The target was toxin Doc from Streptomyces.

Target sequence: MTCVYLSAEDVVGIARSARGHALLVHDLGLVAEAAYRPSSAHSGKDVYPSVVEKAAALLQSLAYRRPFVDRNKRTAWLSCVTFLAMNGVQLRPDIDAAERLVVAVATGETDEVEVIARGLRELISSDVS

Starting minibinder sequence: DEEREEFREDLREILKESLEARGISPEEAEKIVERIVSEVMEKFDMLEDFSKHTSPFDKRILD

The two are predicted to dock like this:
Amino acid sequence: MTCVYLSAEDVVGIARSARGHALLVHDLGLVAEAAYRPSSAHSGKDVYPSVVEKAAALLQSLAYRRPFVDRNKRTAWLSCVTFLAMNGVQLRPDIDAAERLVVAVATGETDEVEVIARGLRELISSDVS
Amino acid sequence: DEEREEFREDLREILKESLEARGISPEEAEKIVERIVSEVMEKFDMLEDFSKHTSPFDKRILD
Repeated sequence: MTCVYLSAEDVVGIARSARGHALLVHDLGLVAEAAYRPSSAHSGKDVYPSVVEKAAALLQSLAYRRPFVDRNKRTAWLSCVTFLAMNGVQLRPDIDAAERLVVAVATGETDEVEVIARGLRELISSDVS
Repeated sequence: DEEREEFREDLREILKESLEARGISPEEAEKIVERIVSEVMEKFDMLEDFSKHTSPFDKRILD
């Protein structure tokens, strides 16, 4: 099964809708880079081999690099969730864990994609243990 | 509210176009889109709860 990616246009569409009014883009190039990053390859090999690592890269690129004037955390969260959902991955609605992860990414406290992916993996839907 | 509904409709259109471009029939795409939209809207609704679960003093900072 081939991974489904969000285009820069898709990310802008999500950002505009999540803001609820006129979208203010700080740097459209950063939006394009964020949309591209999950599909990055080096010597024909994916830089982010799993769907969850790809989602982590997308989340980081939007939340930390802040391509929009505001609402970058919100946009990053919704883009990440949309990407995962399109690829068959669902997250538990754990508000506190999700907030902690997104804030840690946005501030740079968590700056490695593999660590971010671990945080996302902990949120993947599972039965109550 | 108006923001939530606009987001839902925009997301539906984005996903539908993506799936149809991959050769999924419009009928099947609609079913898949509704499932994905349901998942994403739950997480959209969490954003309001983010604000409520954050300290009142920190509420404005999170946006």

All structures and effects on binding described here were a prediction model's estimates, not measurements.

## Step 1: Leu62Trp and Asp63Asn

Leu62 and Asp63, in the binder's terminal loop, only grazed target Lys73. The Leu62Trp/Asp63Asn variant, set against the start, was predicted to be a stronger binder and became the working design. Trp62 lay against target Lys73, Arg74, Glu99 and Val102, and Asn63 hydrogen-bonded to target Arg71. Their backbones also bonded to those of target Arg74 and Asn72, respectively. Together the edits probably anchored a loose tail.

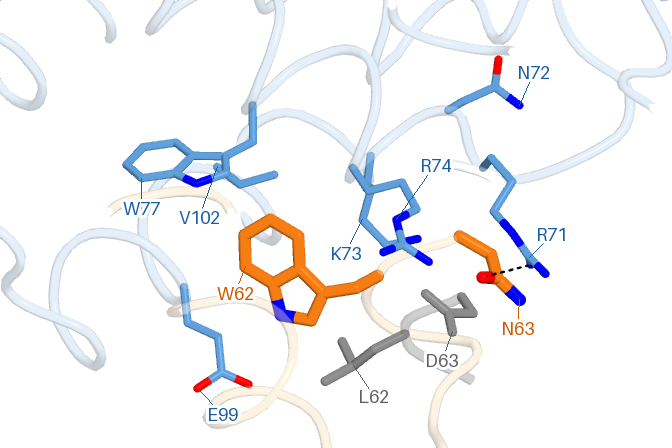
Leu62Trp and Asp63Asn near target Arg71, Lys73 and Arg74, with old side chains gray, new ones orange and target residues blue. Only one of the repeated predictions is pictured each time, with dashes for its possible hydrogen bonds; the text goes by what most predictions agree on, which may be fewer bonds.

## Step 2: Lys43Ile and Phe44Leu

In binder helix 2, Lys43 touched target Trp77 and Val81 and hydrogen-bonded to the Leu91 backbone, while Phe44 touched target Leu78. With Lys43Ile and Phe44Leu engineered in, the binder was predicted to be a far looser partner. It could not be placed reliably and was dropped. Isoleucine's side chain cannot donate a hydrogen bond, a plausible cause, though losing the aromatic ring may also have mattered.

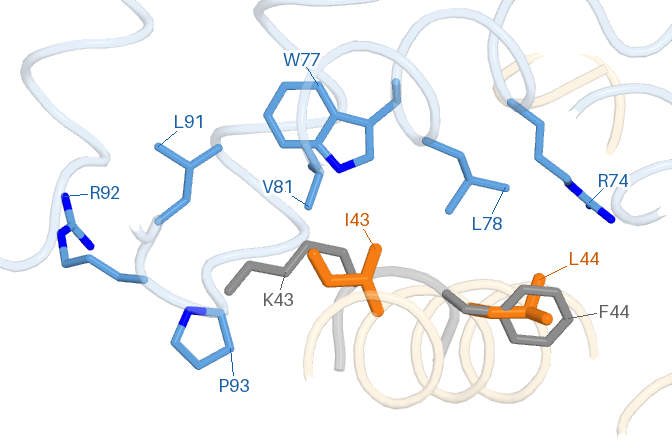
Lys43Ile and Phe44Leu near target Trp77, Leu78 and Leu91.

## Step 3: Arg22Met and Leu47Trp

Arg22, in binder helix 1, touched target Val4 and hydrogen-bonded to the Tyr5 backbone. Leu47, in helix 2, sat against target Arg74, Trp77 and Leu78. The Arg22Met/Leu47Trp variant bound far worse in the prediction and was discarded. Its position was uncertain, but methionine lacks a side-chain donor, and tryptophan may have overfilled leucine's site.

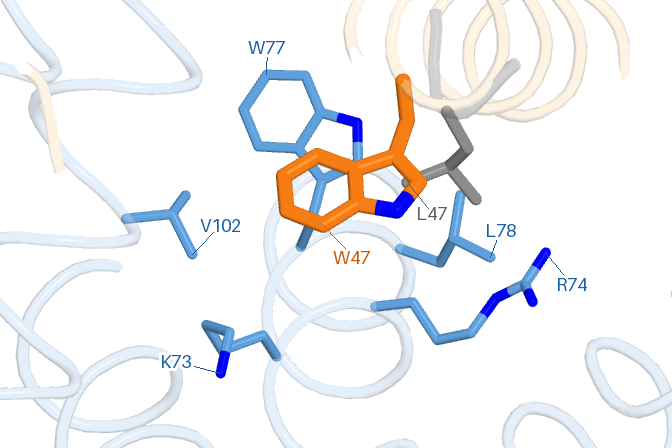
Leu47Trp, overlaid on the earlier pose, near target Arg74, Trp77 and Leu78.

## Step 4: Arg22Met and Thr54Asn

Arg22Met was next paired with Thr54Asn, at a binder loop residue that brushed target Glu99. As a result, predicted affinity decreased sharply, and neither edit was kept. No dependable binding mode emerged. The shared edit cast suspicion on losing the bond to target Tyr5, although Arg22Met was never tested alone.

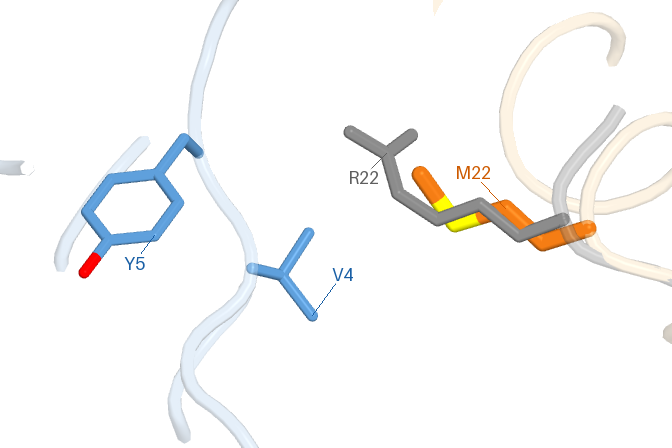
Arg22Met, overlaid on the earlier pose, near target Val4 and Tyr5.

## Step 5: Met46Ile and His53Lys

In helix 2, Met46 touched target Trp77, Pro93 and Ile95, and His53 hydrogen-bonded to target Glu99. Computed affinity after Met46Ile and His53Lys stood far below that of the working design, which was retained. Ile46 no longer reached Trp77, Lys53 found no lasting partner, and binder Val40 and Glu42 lost packing. The shorter, branched isoleucine may have seated the helix poorly, or the missing Glu99 bond may have been responsible.

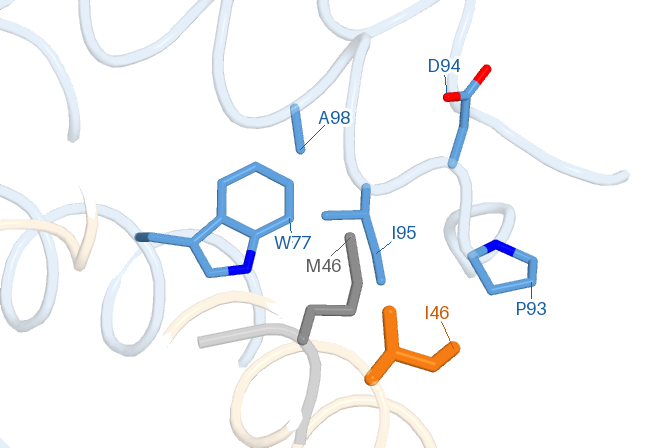
Met46Ile near target Trp77, Pro93 and Ile95.

## Step 6: Phe7Leu and Glu39Gln

Phe7, in helix 1, touched target Ser17, Ala18 and Leu78. Glu39, in helix 2, touched target Ala85 and Gln90 and hydrogen-bonded to the Leu91 backbone. Phe7Leu with Glu39Gln amounted to a large predicted downgrade and was dropped. Without a trustworthy structure, the loss of the ring could not be separated from the loss of the charge.

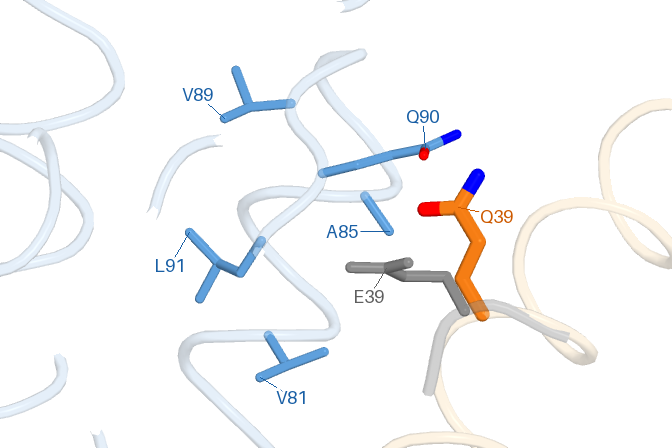
Glu39Gln near target Ala85, Gln90 and Leu91.

## Step 7: Ser18Gly and Arg22Val

Binder Ser18 lightly touched target Asp10 and Met86, one turn from where Arg22 held target Val4 and Tyr5. The Ser18Gly/Arg22Val variant was predicted to be a much weaker binder than the working design and was set aside. Its placement was unresolved. Glycine may have destabilized helix 1, and valine could not replace arginine's hydrogen bond.

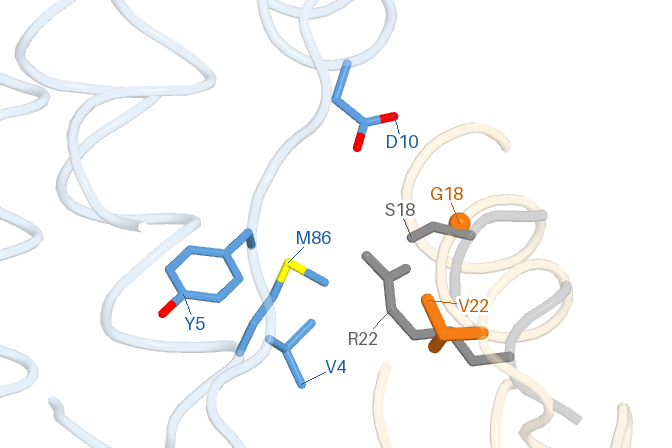
Arg22Val and Ser18Gly, overlaid on the earlier pose, near target Val4, Tyr5, Asp10 and Met86.

## Step 8: Arg35Lys and Phe44Met

In helix 2, Arg35 had no stable target contact, while Phe44 rested on target Leu78. Given Arg35Lys and Phe44Met, the binder became a far looser partner in the prediction, so both were discarded. Met44 still touched Leu78, but binder Phe7 lost that contact and Arg22 lost its bond to target Tyr5. The rigid ring at position 44 may have helped position helix 1.

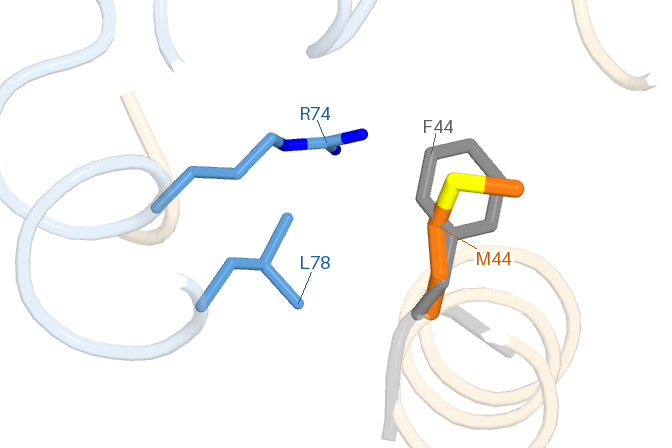
Phe44Met near target Arg74 and Leu78.

## Step 9: Phe7Leu and Phe50Tyr

Binder Phe7 spanned target Ser17, Ala18 and Leu78, and Phe50, in helix 2, covered target Ile95, Ala98 and Glu99. The Phe7Leu/Phe50Tyr variant was expected to bind worse and was not kept. Leu7 reached only Ser17, while Tyr50 gained a hydrogen bond to Glu99 but left Ala98. The new bond apparently did not repay the lost nonpolar packing.

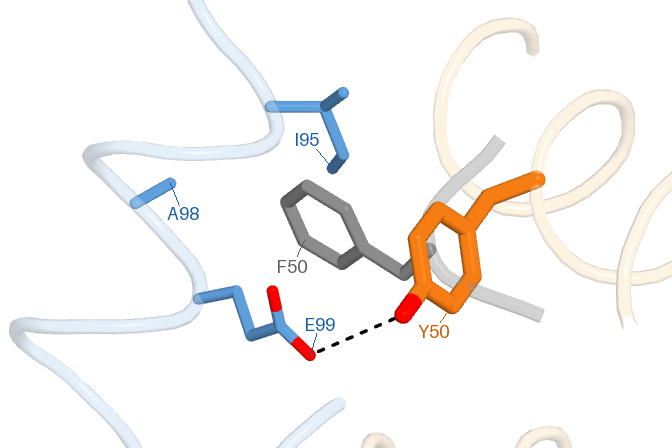
Phe50Tyr near target Ile95, Ala98 and Glu99.

## Step 10: Glu39Arg and Arg60Ala

Binder Glu39 bonded to the target's Leu91 backbone, whereas Arg60, in the binder's loop, had no regular partner. With Glu39Arg and Arg60Ala, modelled affinity fell steeply, and the pair was dropped. The complex was too uncertain to inspect, but reversing the charge of a contacting residue seemed the likelier cause.

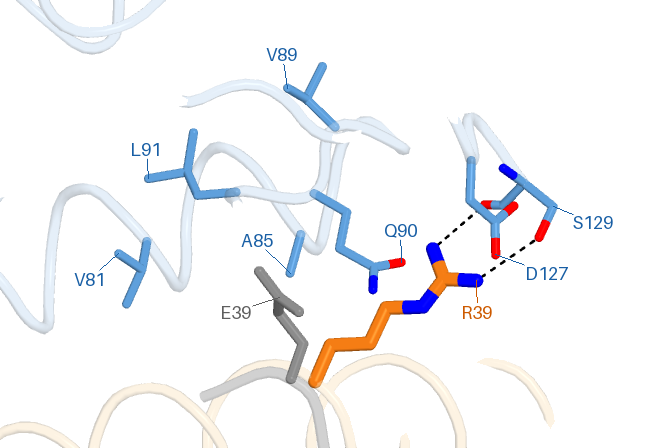
Glu39Arg near target Ala85, Gln90 and Leu91.

## Step 11: Arg22Glu and Glu42Leu

Binder Arg22 engaged target Val4 and Tyr5, and Glu42, in helix 2, leaned on target Pro93. Predicted affinity after Arg22Glu and Glu42Leu stood far below that of the working design, which stayed unchanged. No reliable arrangement was found. Glutamate cannot normally donate to a backbone carbonyl and might also have been repelled by nearby target Asp10.

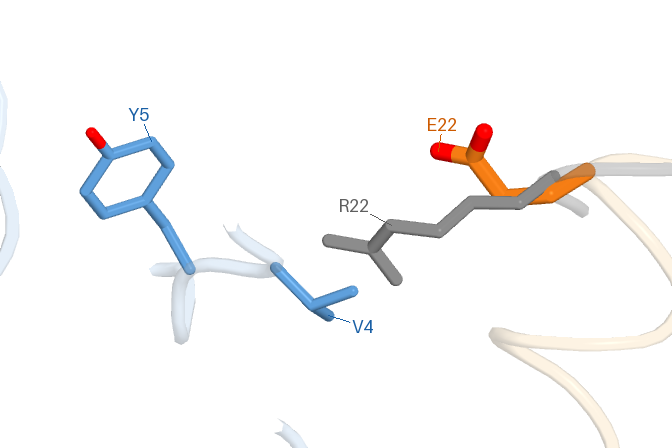
Arg22Glu, overlaid on the earlier pose, near target Val4 and Tyr5.

## Step 12: Lys43Tyr and Arg60Trp

Binder Lys43 contacted target Trp77, Val81 and Leu91, while Arg60 made no consistent contact. Lys43Tyr with Arg60Trp counted as a predicted downgrade and was discarded. Tyr43 spread along target Arg92 to Ile95, exchanging the Leu91 backbone bond for bonds to Arg92 and Asp94, and the Trp60 backbone bonded to target Lys73. However, binder Phe7, Asp10 and Arg22 lost contacts, suggesting that the added bulk displaced helix 1.

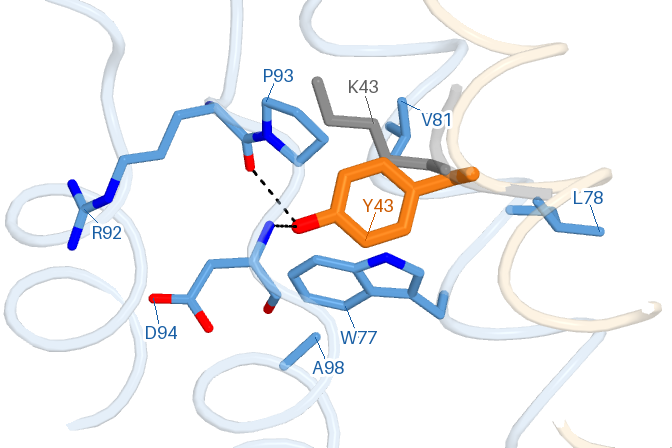
Lys43Tyr near target Trp77, Arg92 and Asp94.

## Step 13: Ile36Val and Ile61Leu

Ile36, in helix 2, touched target Ala85 and Met86, and the backbone of loop residue Ile61 bonded to target Lys73. The Ile36Val/Ile61Leu variant was predicted to be a stronger binder and became the working design. Both positions kept their contacts, while binder Leu15 reached target Thr82 and binder Leu19 reached Met86. The smaller valine may have let helix 1 settle closer, though Leu61 could have contributed.

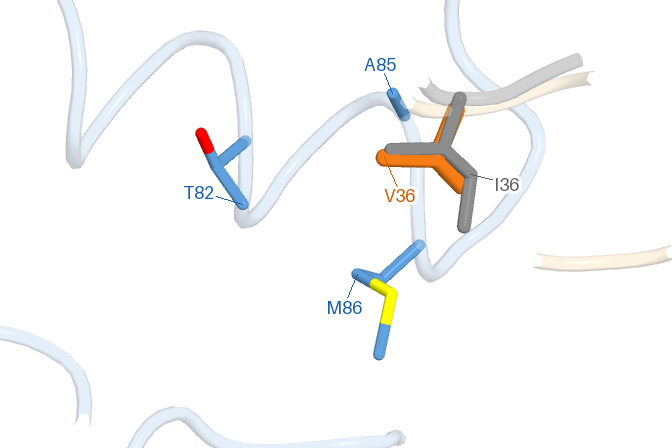
Ile36Val near target Thr82, Ala85 and Met86.

## Step 14: Ile14Val and Ile32Leu

Binder Ile14, in helix 1, lay over target Asp10 and Gly13, while Ile32, in helix 2, had no firm contact. Engineering in Ile14Val and Ile32Leu gave a looser predicted partner, which was dropped. Val14 lost Gly13, and Leu32 merely skimmed target Ala85 and Met86. Valine was probably too short to fill the space over the glycine.

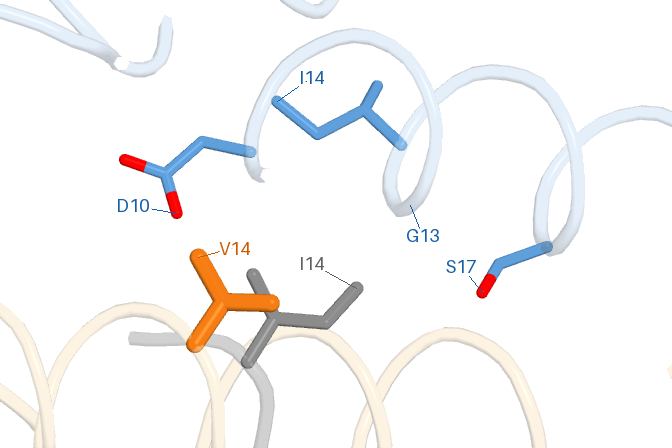
Binder Ile14Val near target Asp10 and Gly13.

## Step 15: Glu6Arg and Lys43His

Glu6, in helix 1, lacked a steady partner, while binder Lys43 held target Trp77, Val81 and Leu91. The Glu6Arg/Lys43His variant was expected to bind about equally and was not adopted. Arg6 only grazed target Gly20. His43 preserved the packing and the Leu91 backbone bond, which may explain why it was tolerated where the isoleucine and tyrosine variants were not.

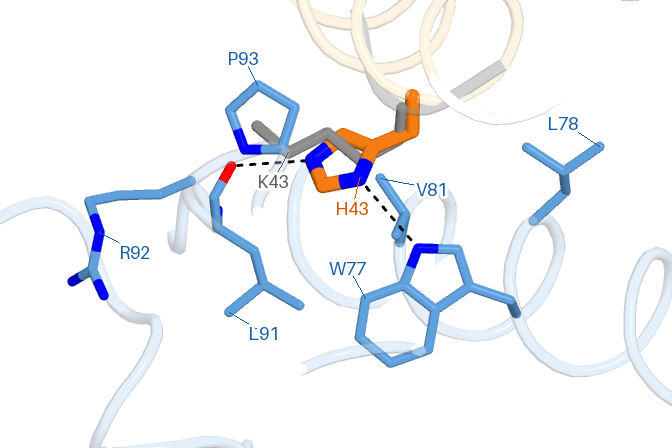
Lys43His near target Trp77, Val81 and Leu91.

## Step 16: Arg22Gln and Lys59Glu

Binder Arg22 touched target Val4 and bonded to the Tyr5 backbone, while loop residue Lys59 had no persistent contact. As a result of Arg22Gln and Lys59Glu, predicted affinity increased, and both entered the working design. Gln22 kept arginine's contacts, binder Leu19 gained target Val4, and binder Trp62 gained target Trp77. Unlike methionine, valine or glutamate, glutamine supplies a donor, so hydrogen bonding probably mattered more here than positive charge. Glu59 remained unengaged, but its share in the gain was unknown.

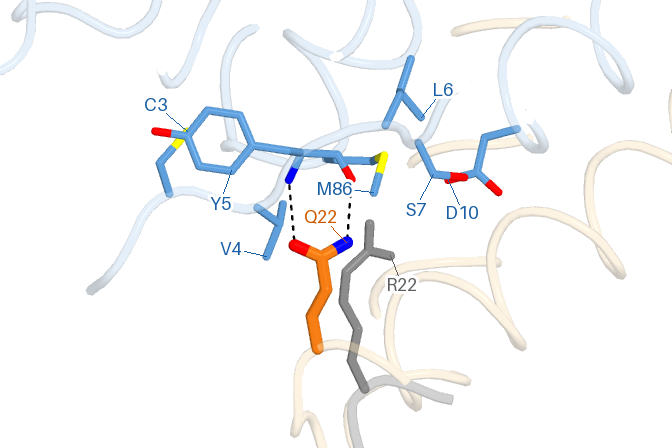
Arg22Gln near target Val4 and Tyr5.

## Step 17: Glu39Thr and Glu42Arg

Binder Glu39 met target Ala85, Gln90 and Leu91, and Glu42 met target Pro93. Computed affinity after Glu39Thr and Glu42Arg stood far below that of the working design, and both were rejected. As with every variant replacing either glutamate, no convincing complex formed, hinting that acidic side chains suited this region.

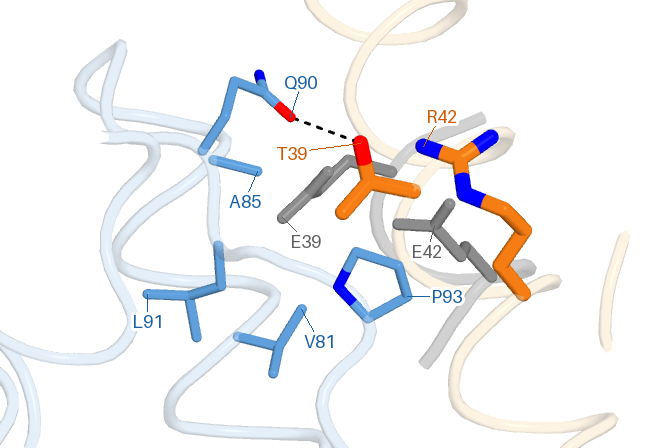
Glu39Thr and Glu42Arg near target Gln90, Leu91 and Pro93.

## Step 18: Asp1Ser and Leu47Ile

Asp1, at the binder's amino terminus, had no lasting contact, while Leu47 touched target Arg74, Trp77 and Leu78. Asp1Ser with Leu47Ile was neutral for predicted binding and was not carried forward. Ile47 lost Trp77, perhaps offset by a salt bridge from binder Glu48 to target Arg74. That bridge had also appeared in steps 8, 9, 12 and 15, never with an improvement.

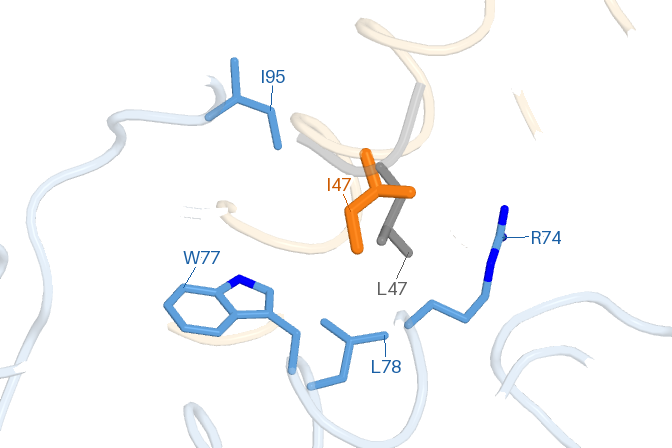
Leu47Ile near target Arg74, Trp77 and Leu78.

## Step 19: Pro26Glu and Pro56Gly

Neither Pro26, early in binder helix 2, nor Pro56, in the terminal loop, consistently touched the target. The Pro26Glu/Pro56Gly variant was predicted to be a weaker binder than the working design and was dropped. The new residues were equally unengaged, so contacts did not explain the result. The prolines may have stiffened the binder.

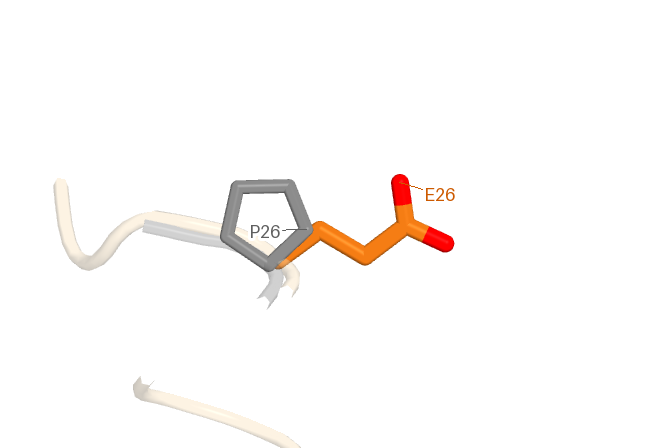
Pro26Glu, with no target residue close enough to be drawn.

## What the predictions favored

The best design came from step 16 and was predicted to bind far better than the start, with a confidently modelled interface. It carried Arg22Gln, Ile36Val, Lys59Glu, Ile61Leu, Leu62Trp and Asp63Asn.

Final sequence: DEEREEFREDLREILKESLEAQGISPEEAEKIVERVVSEVMEKFDMLEDFSKHTSPFDERLWN

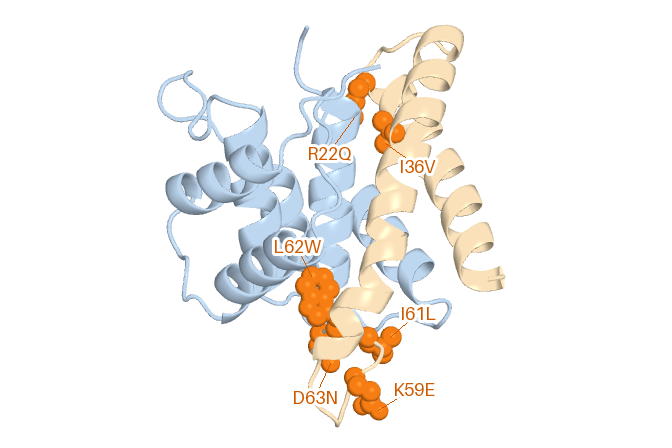
The final complex, with the target pale blue, the binder pale orange and side chains that differ from the start as orange spheres.

Because edits came in pairs, preferences at single positions remained inferences. The predictions favored a nonpolar binder face of Phe7, Phe44, Met46, Phe50 and leucine or isoleucine at 47, covering target Trp77, Leu78 and Ile95. They also favored binder Ile14 over target Gly13, a compact Val36 beside target Ala85 and Met86, and Trp62 against target Lys73, Arg74, Trp77 and Val102. The early contacts of Asn63 did not persist.

Around this face, the preferred binder residues bonded to the target's backbone: a donor such as glutamine at 22 for Tyr5, and Glu39 with lysine or histidine at 43 for Leu91. The predictions disfavored removing those donors, replacing Glu39, Glu42 or the prolines, shrinking the phenylalanines, and placing tyrosine at 43 or tryptophan at 47. Extra contacts at one site tended not to help when established ones were lost elsewhere.